Biochemist: The target is a Cro/C1-type helix-turn-helix DNA-binding domain-containing protein from Bacillaceae: MRTRTYRLSIDKHLKKSSMSQNELARRLSMTSGNLSVLKSRDTVSLKVIARLMDIFELNSMEELFEEIEIK

The starting antibody Fv is: VH: EVQLVESGGGLVQPGGSLRLSCAASGYTSRRYRINWVRQAPGKGLEWVGWIRTYTGDATYAADFKRRFTFSLDTSKSTAYLQMNSLRAEDTAVYYCAKAAGAGSKKSFAIDVWGQGTLVTVSS VL: DIQLTQSPSSLSASVGDRVTITCSASQDIGENLNWYQQKPGKAPKVLIYFADKLESGVPSRFSGSGSGTDFTLTISSLQPEDFATYYCQQVSYNGATFGQGTKVEIK

In silico complex, binder last:
Amino acid sequence: MRTRTYRLSIDKHLKKSSMSQNELARRLSMTSGNLSVLKSRDTVSLKVIARLMDIFELNSMEELFEEIEIK
Amino acid sequence: EVQLVESGGGLVQPGGSLRLSCAASGYTSRRYRINWVRQAPGKGLEWVGWIRTYTGDATYAADFKRRFTFSLDTSKSTAYLQMNSLRAEDTAVYYCAKAAGAGSKKSFAIDVWGQGTLVTVSS
Amino acid sequence: DIQLTQSPSSLSASVGDRVTITCSASQDIGENLNWYQQKPGKAPKVLIYFADKLESGVPSRFSGSGSGTDFTLTISSLQPEDFATYYCQQVSYNGATFGQGTKVEIK
């Protein structure tokens, strides 16, 4: 059986907005190092999702994620 | 689809004030920007600033920050540009214009323009 | 502030000509550059966004290229409806700037 999950995918939004990772970390009230850890984890809080939607002016949460295949 | 109509332009004396309206109709997403862009007769486009419709946060070009203020009335789907201490060089057609947010394929490109309203600052 | 300089300021061309317009940014803006067309008495309309992405409904004779500081709009075979003024625009999260415009006239 194949299993699918999701991961946070936000670098495309940084590029399209000309925003650095340091600037995003500042707007999220976290260090750039903690943001890097967040990007590599398999969890993200609903509060961070809401803030990312506002910062990147997104109208669908699925724009923050990409589907990946695992076993 | 979204349609934008500017109003409130006209003749005003130097030092005067004027408020422009930008009425939005039709369907749009919740998060977008309303830009204000002006064009003096025979001249190029000049970005005045924008307001983010979901948060109400405004950003102004440096030359306008002291004299121009953006606001929203969400109950009327209308954005406003308040212009104070007007000068002859503020004579222009003023456009309001919609841009989508960063997440769209058109990230911040202006995809809907109003037809413009003329402001003339003259004695 | 980011400044955009278009070249040329104006040009004369015939139907069928290949037209090239450039836009230079005062600092690296990645691919965050848009192109607009404006005909006299009309509001502008977007042609190209994100340096090289063609807006829906824009003819394929229009193309954009470039990144960083140097960008190009090309019209491969000029048509009568393409005589207009063209503007580049940089956009970021924190603001926008237009170039001064390039007027394309009938020879």

How does it sit?

Structural biologist: Every structure here is computed, and each effect reflects a predicted interface rather than a measurement. Numbering is sequential along each chain; H: and L: mark heavy and light chains, and unprefixed residues are the target's.

H:Arg31 forms a salt bridge with Asp54, while H:Arg33 and H:Arg52 pair with Glu57. Light-chain loops meet the stretch from Lys15 to Met19, and L:Tyr93 also reaches Arg27 and Ile55.

Biochemist: Does H:p.Arg52Tyr reduce predicted binding?

Structural biologist: Yes, it reduces it. In CDR-H2, the arginine packs against Glu57 and complements its charge, which neutral tyrosine cannot do. That loss probably matters, though the variant has no reliable pose to inspect.

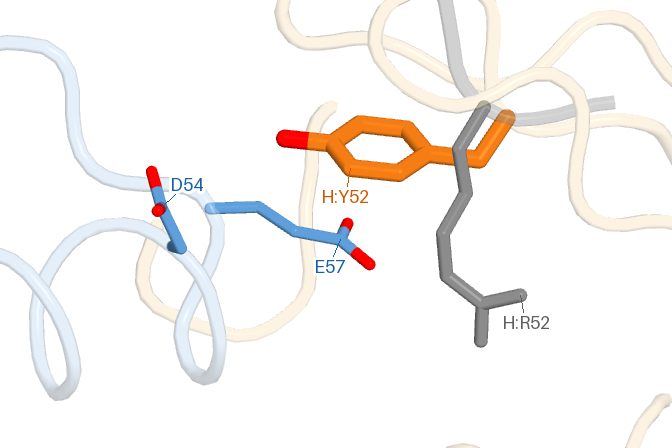
H:p.Arg52Tyr near Asp54 and Glu57, with the old side chain gray, the new one orange and target residues blue. Throughout, dashed lines are the polar contacts of just the one model drawn; the text counts only contacts that most of the models share.

Biochemist: What does H:p.Arg31Met + H:p.Ser104Arg + L:p.Tyr93Ile do to the strength of the complex?

Structural biologist: It is predicted to weaken it greatly, leaving the pose uncertain. Methionine cannot keep the Asp54 salt bridge, arginine adds bulk near Lys16, and isoleucine lacks the tyrosine's ring and hydroxyl. Any of these could contribute.

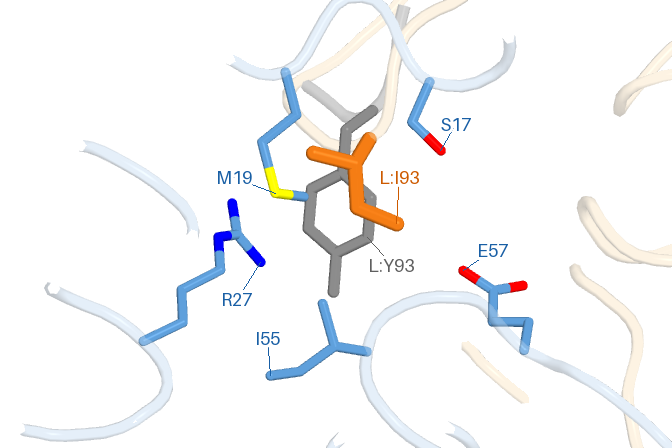
L:p.Tyr93Ile with Ser17, Met19, Arg27 and Ile55.

Biochemist: In what direction, if any, would H:p.Arg31Ala + H:p.Ala102Gly + L:p.Gly30Glu move binding?

Structural biologist: Upward, in the prediction, making this the best design so far. H:Ala31 gives up the Asp54 salt bridge but retains Glu57 packing and the backbone hydrogen bond to Asn59. The backbone bond at H:102 shifts from Phe56 to Glu57, perhaps helped by glycine's flexibility. L:Glu30 only grazes Lys15. The credit can't be divided.

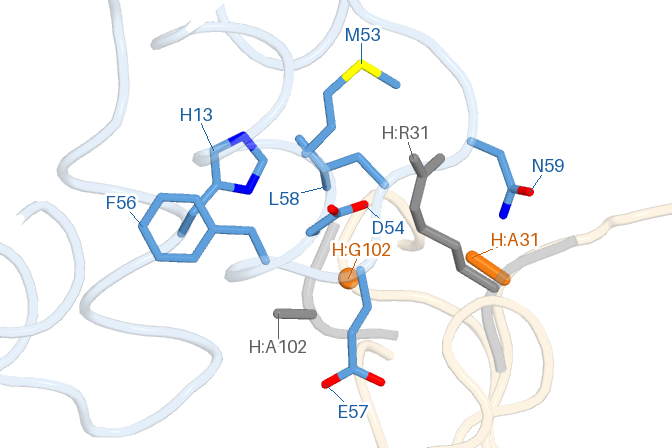
H:p.Arg31Ala + H:p.Ala102Gly near Asp54, Phe56, Glu57 and Asn59.

Biochemist: Building on that, does H:p.Tyr54Met reduce binding?

Structural biologist: No, it increases predicted binding, and we carry it forward. The CDR-H2 tyrosine hardly reaches Asp54, whereas methionine settles against Met53, Glu57 and Leu58. A flexible, nonpolar chain seems to fit this patch better. H:Gly102 also gains backbone bonds to Lys16 and Phe56.

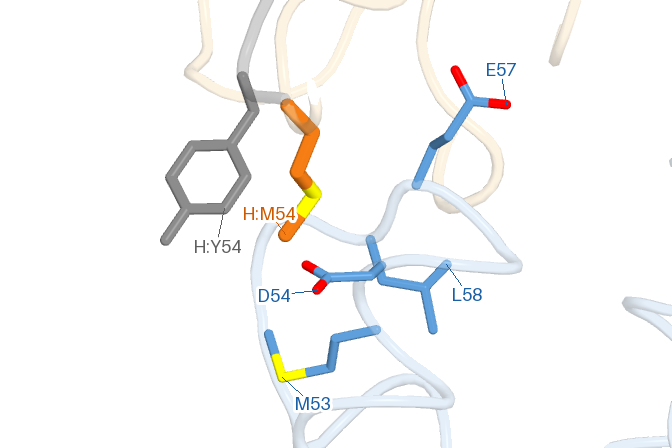
H:p.Tyr54Met beside Met53, Asp54, Glu57 and Leu58.

Biochemist: What does H:p.Ser29Tyr + H:p.Ala31Gly + L:p.Asn32Leu do to the complex's strength?

Structural biologist: It weakens it sharply in the model, so we drop it. H:Tyr29 loses serine's hydrogen bond to Asn59, and H:Gly31 only brushes Glu57 and Asn59. L:Leu32 rests on Lys16 but cannot replace asparagine's bond to the Lys15 backbone. A new bond from H:Tyr32 to Asn59 apparently doesn't compensate.

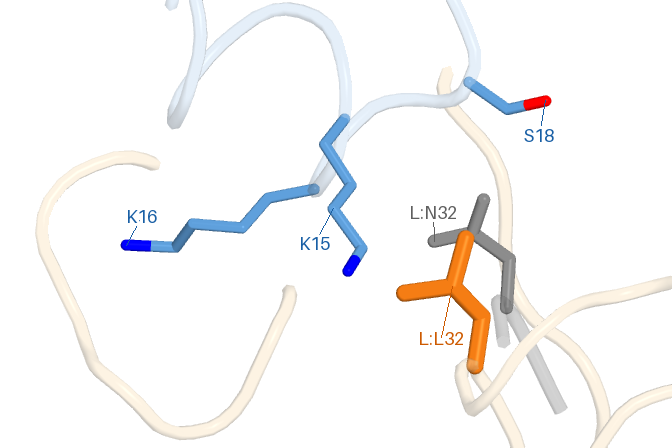
L:p.Asn32Leu near Lys15, Lys16 and Ser18.

Biochemist: Which way, if any, would H:p.Ser29Leu + L:p.Asn32Asp move binding?

Structural biologist: Steeply downward, by prediction, with no dependable pose. Leucine lacks the hydroxyl that bonds to Asn59, and aspartate cannot donate a hydrogen bond to the Lys15 backbone as asparagine can. Either loss might explain it.

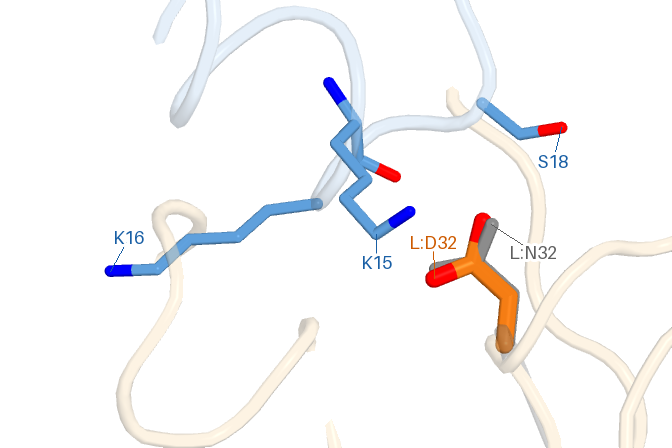
L:p.Asn32Asp laid onto the earlier design's pose, near Lys15, Lys16 and Ser18.

Biochemist: Does H:p.Arg30Ile + L:p.Phe50Val + L:p.Tyr93Asn reduce binding?

Structural biologist: Yes, the predicted drop is large, and the pose is unresolved. Beforehand, H:Arg30 bonds to Asn59 through its backbone, L:Phe50 leans on Lys15, and L:Tyr93 covers Met19, Glu23 and Arg27. Shrinking both aromatic side chains plausibly removes useful packing.

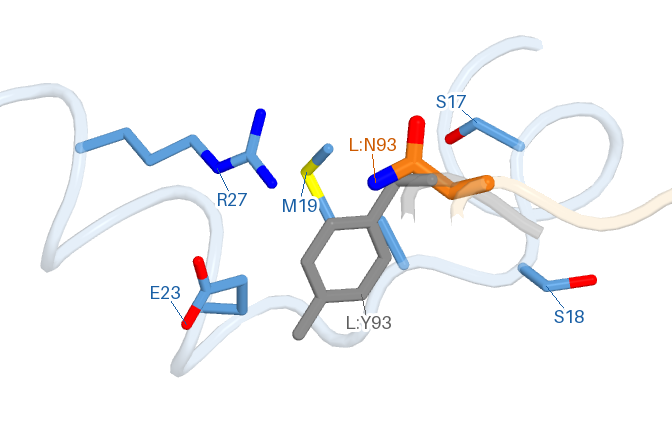
L:p.Tyr93Asn with Ser17, Met19, Glu23 and Arg27.

Biochemist: What does L:p.Val91Leu do to the strength of the complex?

Structural biologist: It is expected to weaken it, so valine stays. This CDR-L3 residue skims Ser18, and leucine adds only a glancing touch on Lys16. Elsewhere, H:Met54 loses Leu58. The contacts don't clearly explain the decline.

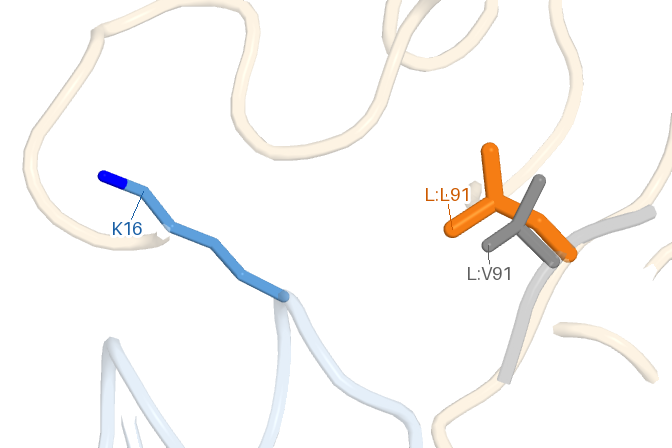
L:p.Val91Leu beside Lys16.

Biochemist: Where would H:p.Gly102Glu + H:p.Ser104Val + H:p.Ser107Arg move binding?

Structural biologist: Far downward in the prediction, with no trustworthy placement. In CDR-H3, H:Gly102 makes backbone bonds with Lys16, Phe56 and Glu57, H:Ser104 with Lys16, and H:Ser107 lies close by. Larger residues may crowd this approach, and the new charges could repel Glu57 and Lys16.

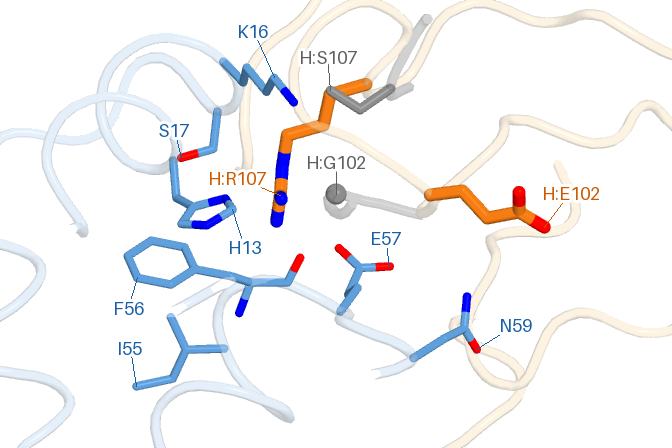
H:p.Gly102Glu + H:p.Ser107Arg laid onto the earlier design's pose, near Lys16, Phe56 and Glu57.

Biochemist: Does H:p.Lys106Asn + L:p.Asn94Asp reduce binding?

Structural biologist: No, predicted binding rises, and this becomes the best design so far. Position L:94 goes from no stable contact to a salt bridge with Arg27, despite the like charge of nearby Glu23. H:106 stays off the target before and after. H:Ser107 gains a bond to Lys16 and L:Tyr93 regains Ile55, though H:Met54 loses some packing. The bridge is a plausible cause, but it isn't isolated.

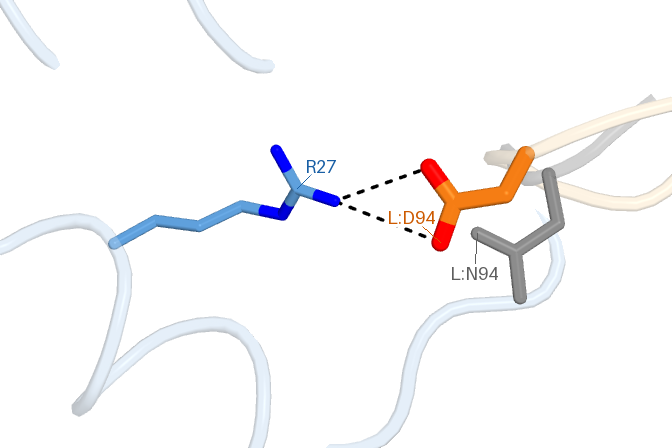
L:p.Asn94Asp beside Arg27.

Biochemist: What does H:p.Ser104Thr + H:p.Ser107Arg do to that complex's strength?

Structural biologist: It weakens it greatly in the model. H:Arg107 bonds to His13 and Ser17 and packs on Lys16, but the hydrogen bonds to Lys16 from H:102, H:104 and H:107 all disappear. The small serines probably let the loop nestle against that lysine.

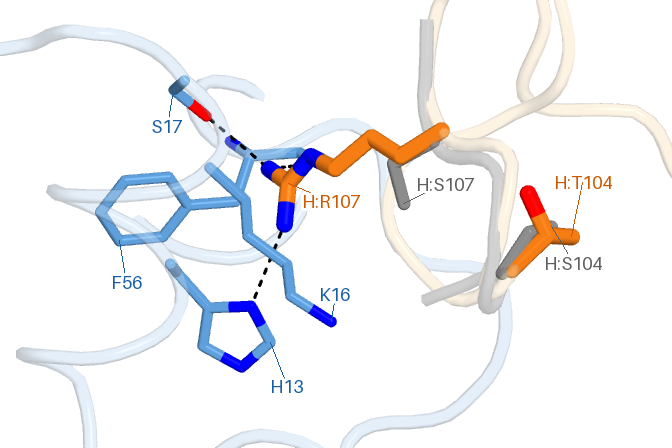
H:p.Ser104Thr + H:p.Ser107Arg near His13, Lys16 and Ser17.

Biochemist: In what direction would H:p.Arg30Lys + H:p.Tyr32Ala + L:p.Tyr93Ile move binding?

Structural biologist: Strongly downward, as computed. H:Lys30 touches Asn59 without the backbone bond, while H:32 remains marginal at Glu57. L:Ile93 keeps the Ser17 backbone bond and Met19 packing but loses Arg27 and Ile55, perhaps for lack of reach. The neighboring L:Asp94 salt bridge goes too.

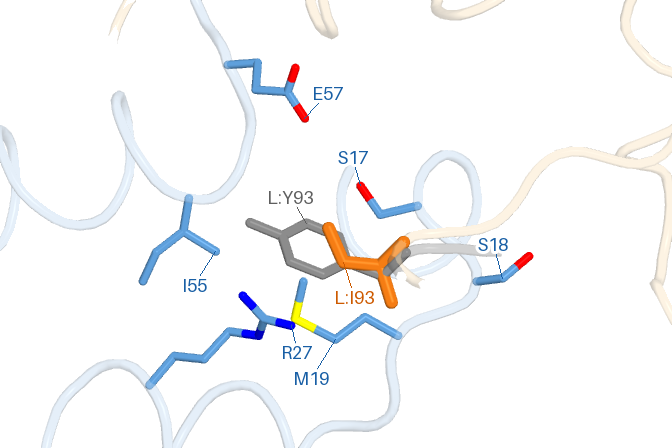
L:p.Tyr93Ile amid Ser17, Met19, Arg27 and Ile55.

Biochemist: Does L:p.Tyr93Lys + L:p.Asp94Gln reduce binding?

Structural biologist: Yes, severely, according to the prediction. Lysine trades tyrosine's broad contacts for a faint touch on Ser18, and glutamine loses the Arg27 salt bridge. Making CDR-L3 more positive probably suits the Arg27 neighborhood poorly.

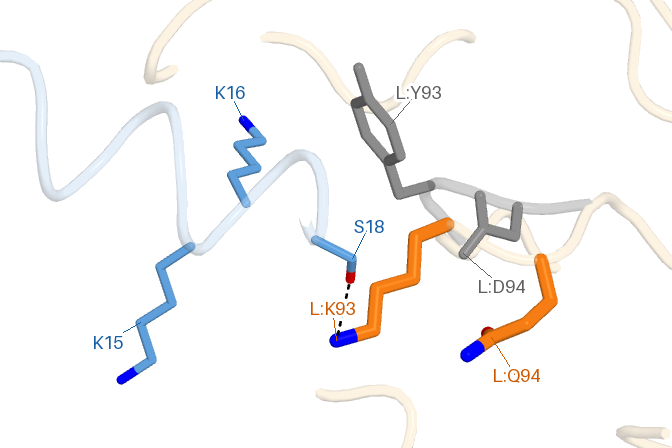
L:p.Tyr93Lys + L:p.Asp94Gln near Lys15, Lys16 and Ser18, with the old binder laid onto the new pose.

Biochemist: What does H:p.Arg30Leu do to the strength of the complex?

Structural biologist: It weakens the modelled complex, so arginine stays. The backbone bond to Asn59 fades to slight contact, and L:Tyr93 loses its bond to Ile55. Since H:Arg30 bonds through its backbone, the side chain may act indirectly, by positioning CDR-H1.

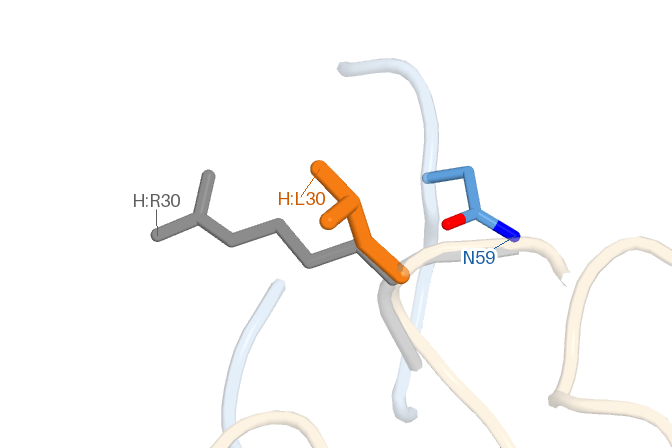
H:p.Arg30Leu beside Asn59.

Biochemist: Which way would H:p.Thr55Trp + H:p.Phe108Tyr + L:p.Tyr93Thr move binding?

Structural biologist: Far downward, by prediction. H:Trp55 adds an Asp54 hydrogen bond and Glu57 packing, and H:Tyr108 exchanges Glu57 packing for a bond to the Phe56 backbone. L:Thr93 bonds to Arg27 but loses Ile55. Meanwhile, H:Arg52 loses its salt bridge to Glu57, which may outweigh the new hydrogen bonds.

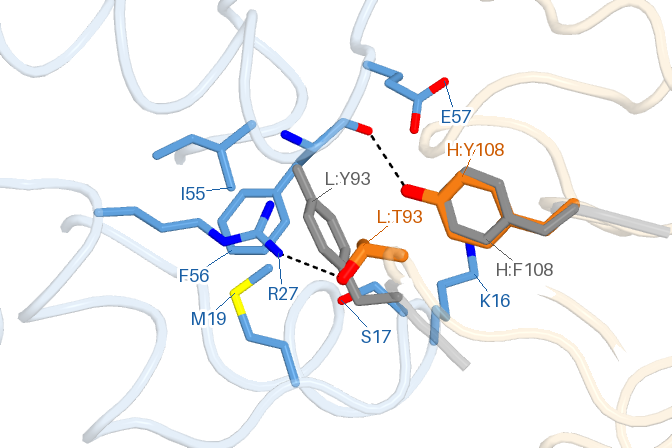
H:p.Phe108Tyr + L:p.Tyr93Thr near Ser17, Arg27, Ile55, Phe56 and Glu57.

Biochemist: Which design is best overall?

Structural biologist: The one carrying H:p.Arg31Ala + H:p.Tyr54Met + H:p.Ala102Gly + H:p.Lys106Asn + L:p.Gly30Glu + L:p.Asn94Asp. It is predicted to bind far better than the start, with a confidently modelled interface.

Its sequence is: VH: EVQLVESGGGLVQPGGSLRLSCAASGYTSRAYRINWVRQAPGKGLEWVGWIRTMTGDATYAADFKRRFTFSLDTSKSTAYLQMNSLRAEDTAVYYCAKAAGGGSKNSFAIDVWGQGTLVTVSS VL: DIQLTQSPSSLSASVGDRVTITCSASQDIEENLNWYQQKPGKAPKVLIYFADKLESGVPSRFSGSGSGTDFTLTISSLQPEDFATYYCQQVSYDGATFGQGTKVEIK

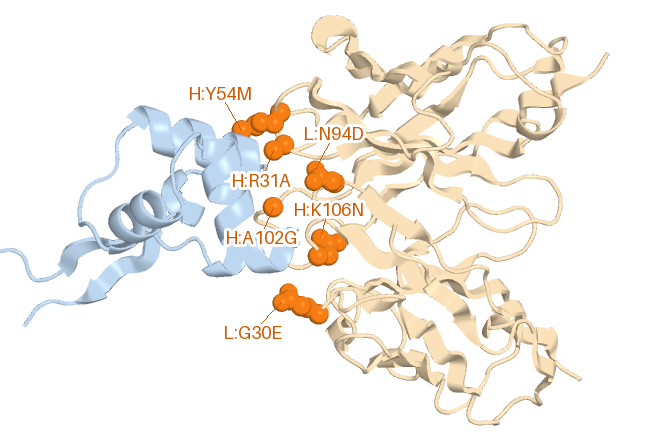
The final complex, with the target pale blue, the binder pale orange and the changed side chains as orange spheres.

Biochemist: So what does this target want from a binder?

Structural biologist: The predictions favor complementary charges: H:Arg33 and H:Arg52 at Glu57, L:Glu31 at Lys15, and L:Asp94 at Arg27. They favor flexible, nonpolar H:Met54 against Met53, and H:Arg30 and H:Ala31 presenting their backbones to Asn59. Around Lys16, they favor small residues at H:102, H:104 and H:107, with H:Phe108 and L:Phe50 supplying aromatic packing. L:Asn32 offers a donor to the Lys15 backbone, and L:Tyr93 spans Ser17, Met19, Arg27 and Ile55.

They disfavor tyrosine at H:52 and leucine at H:30 or L:91. Enlarging the small CDR-H3 residues or replacing L:Tyr93 also looks risky, though those substitutions only appear in combinations. Above all, they caution against gaining a new contact at the expense of established ones.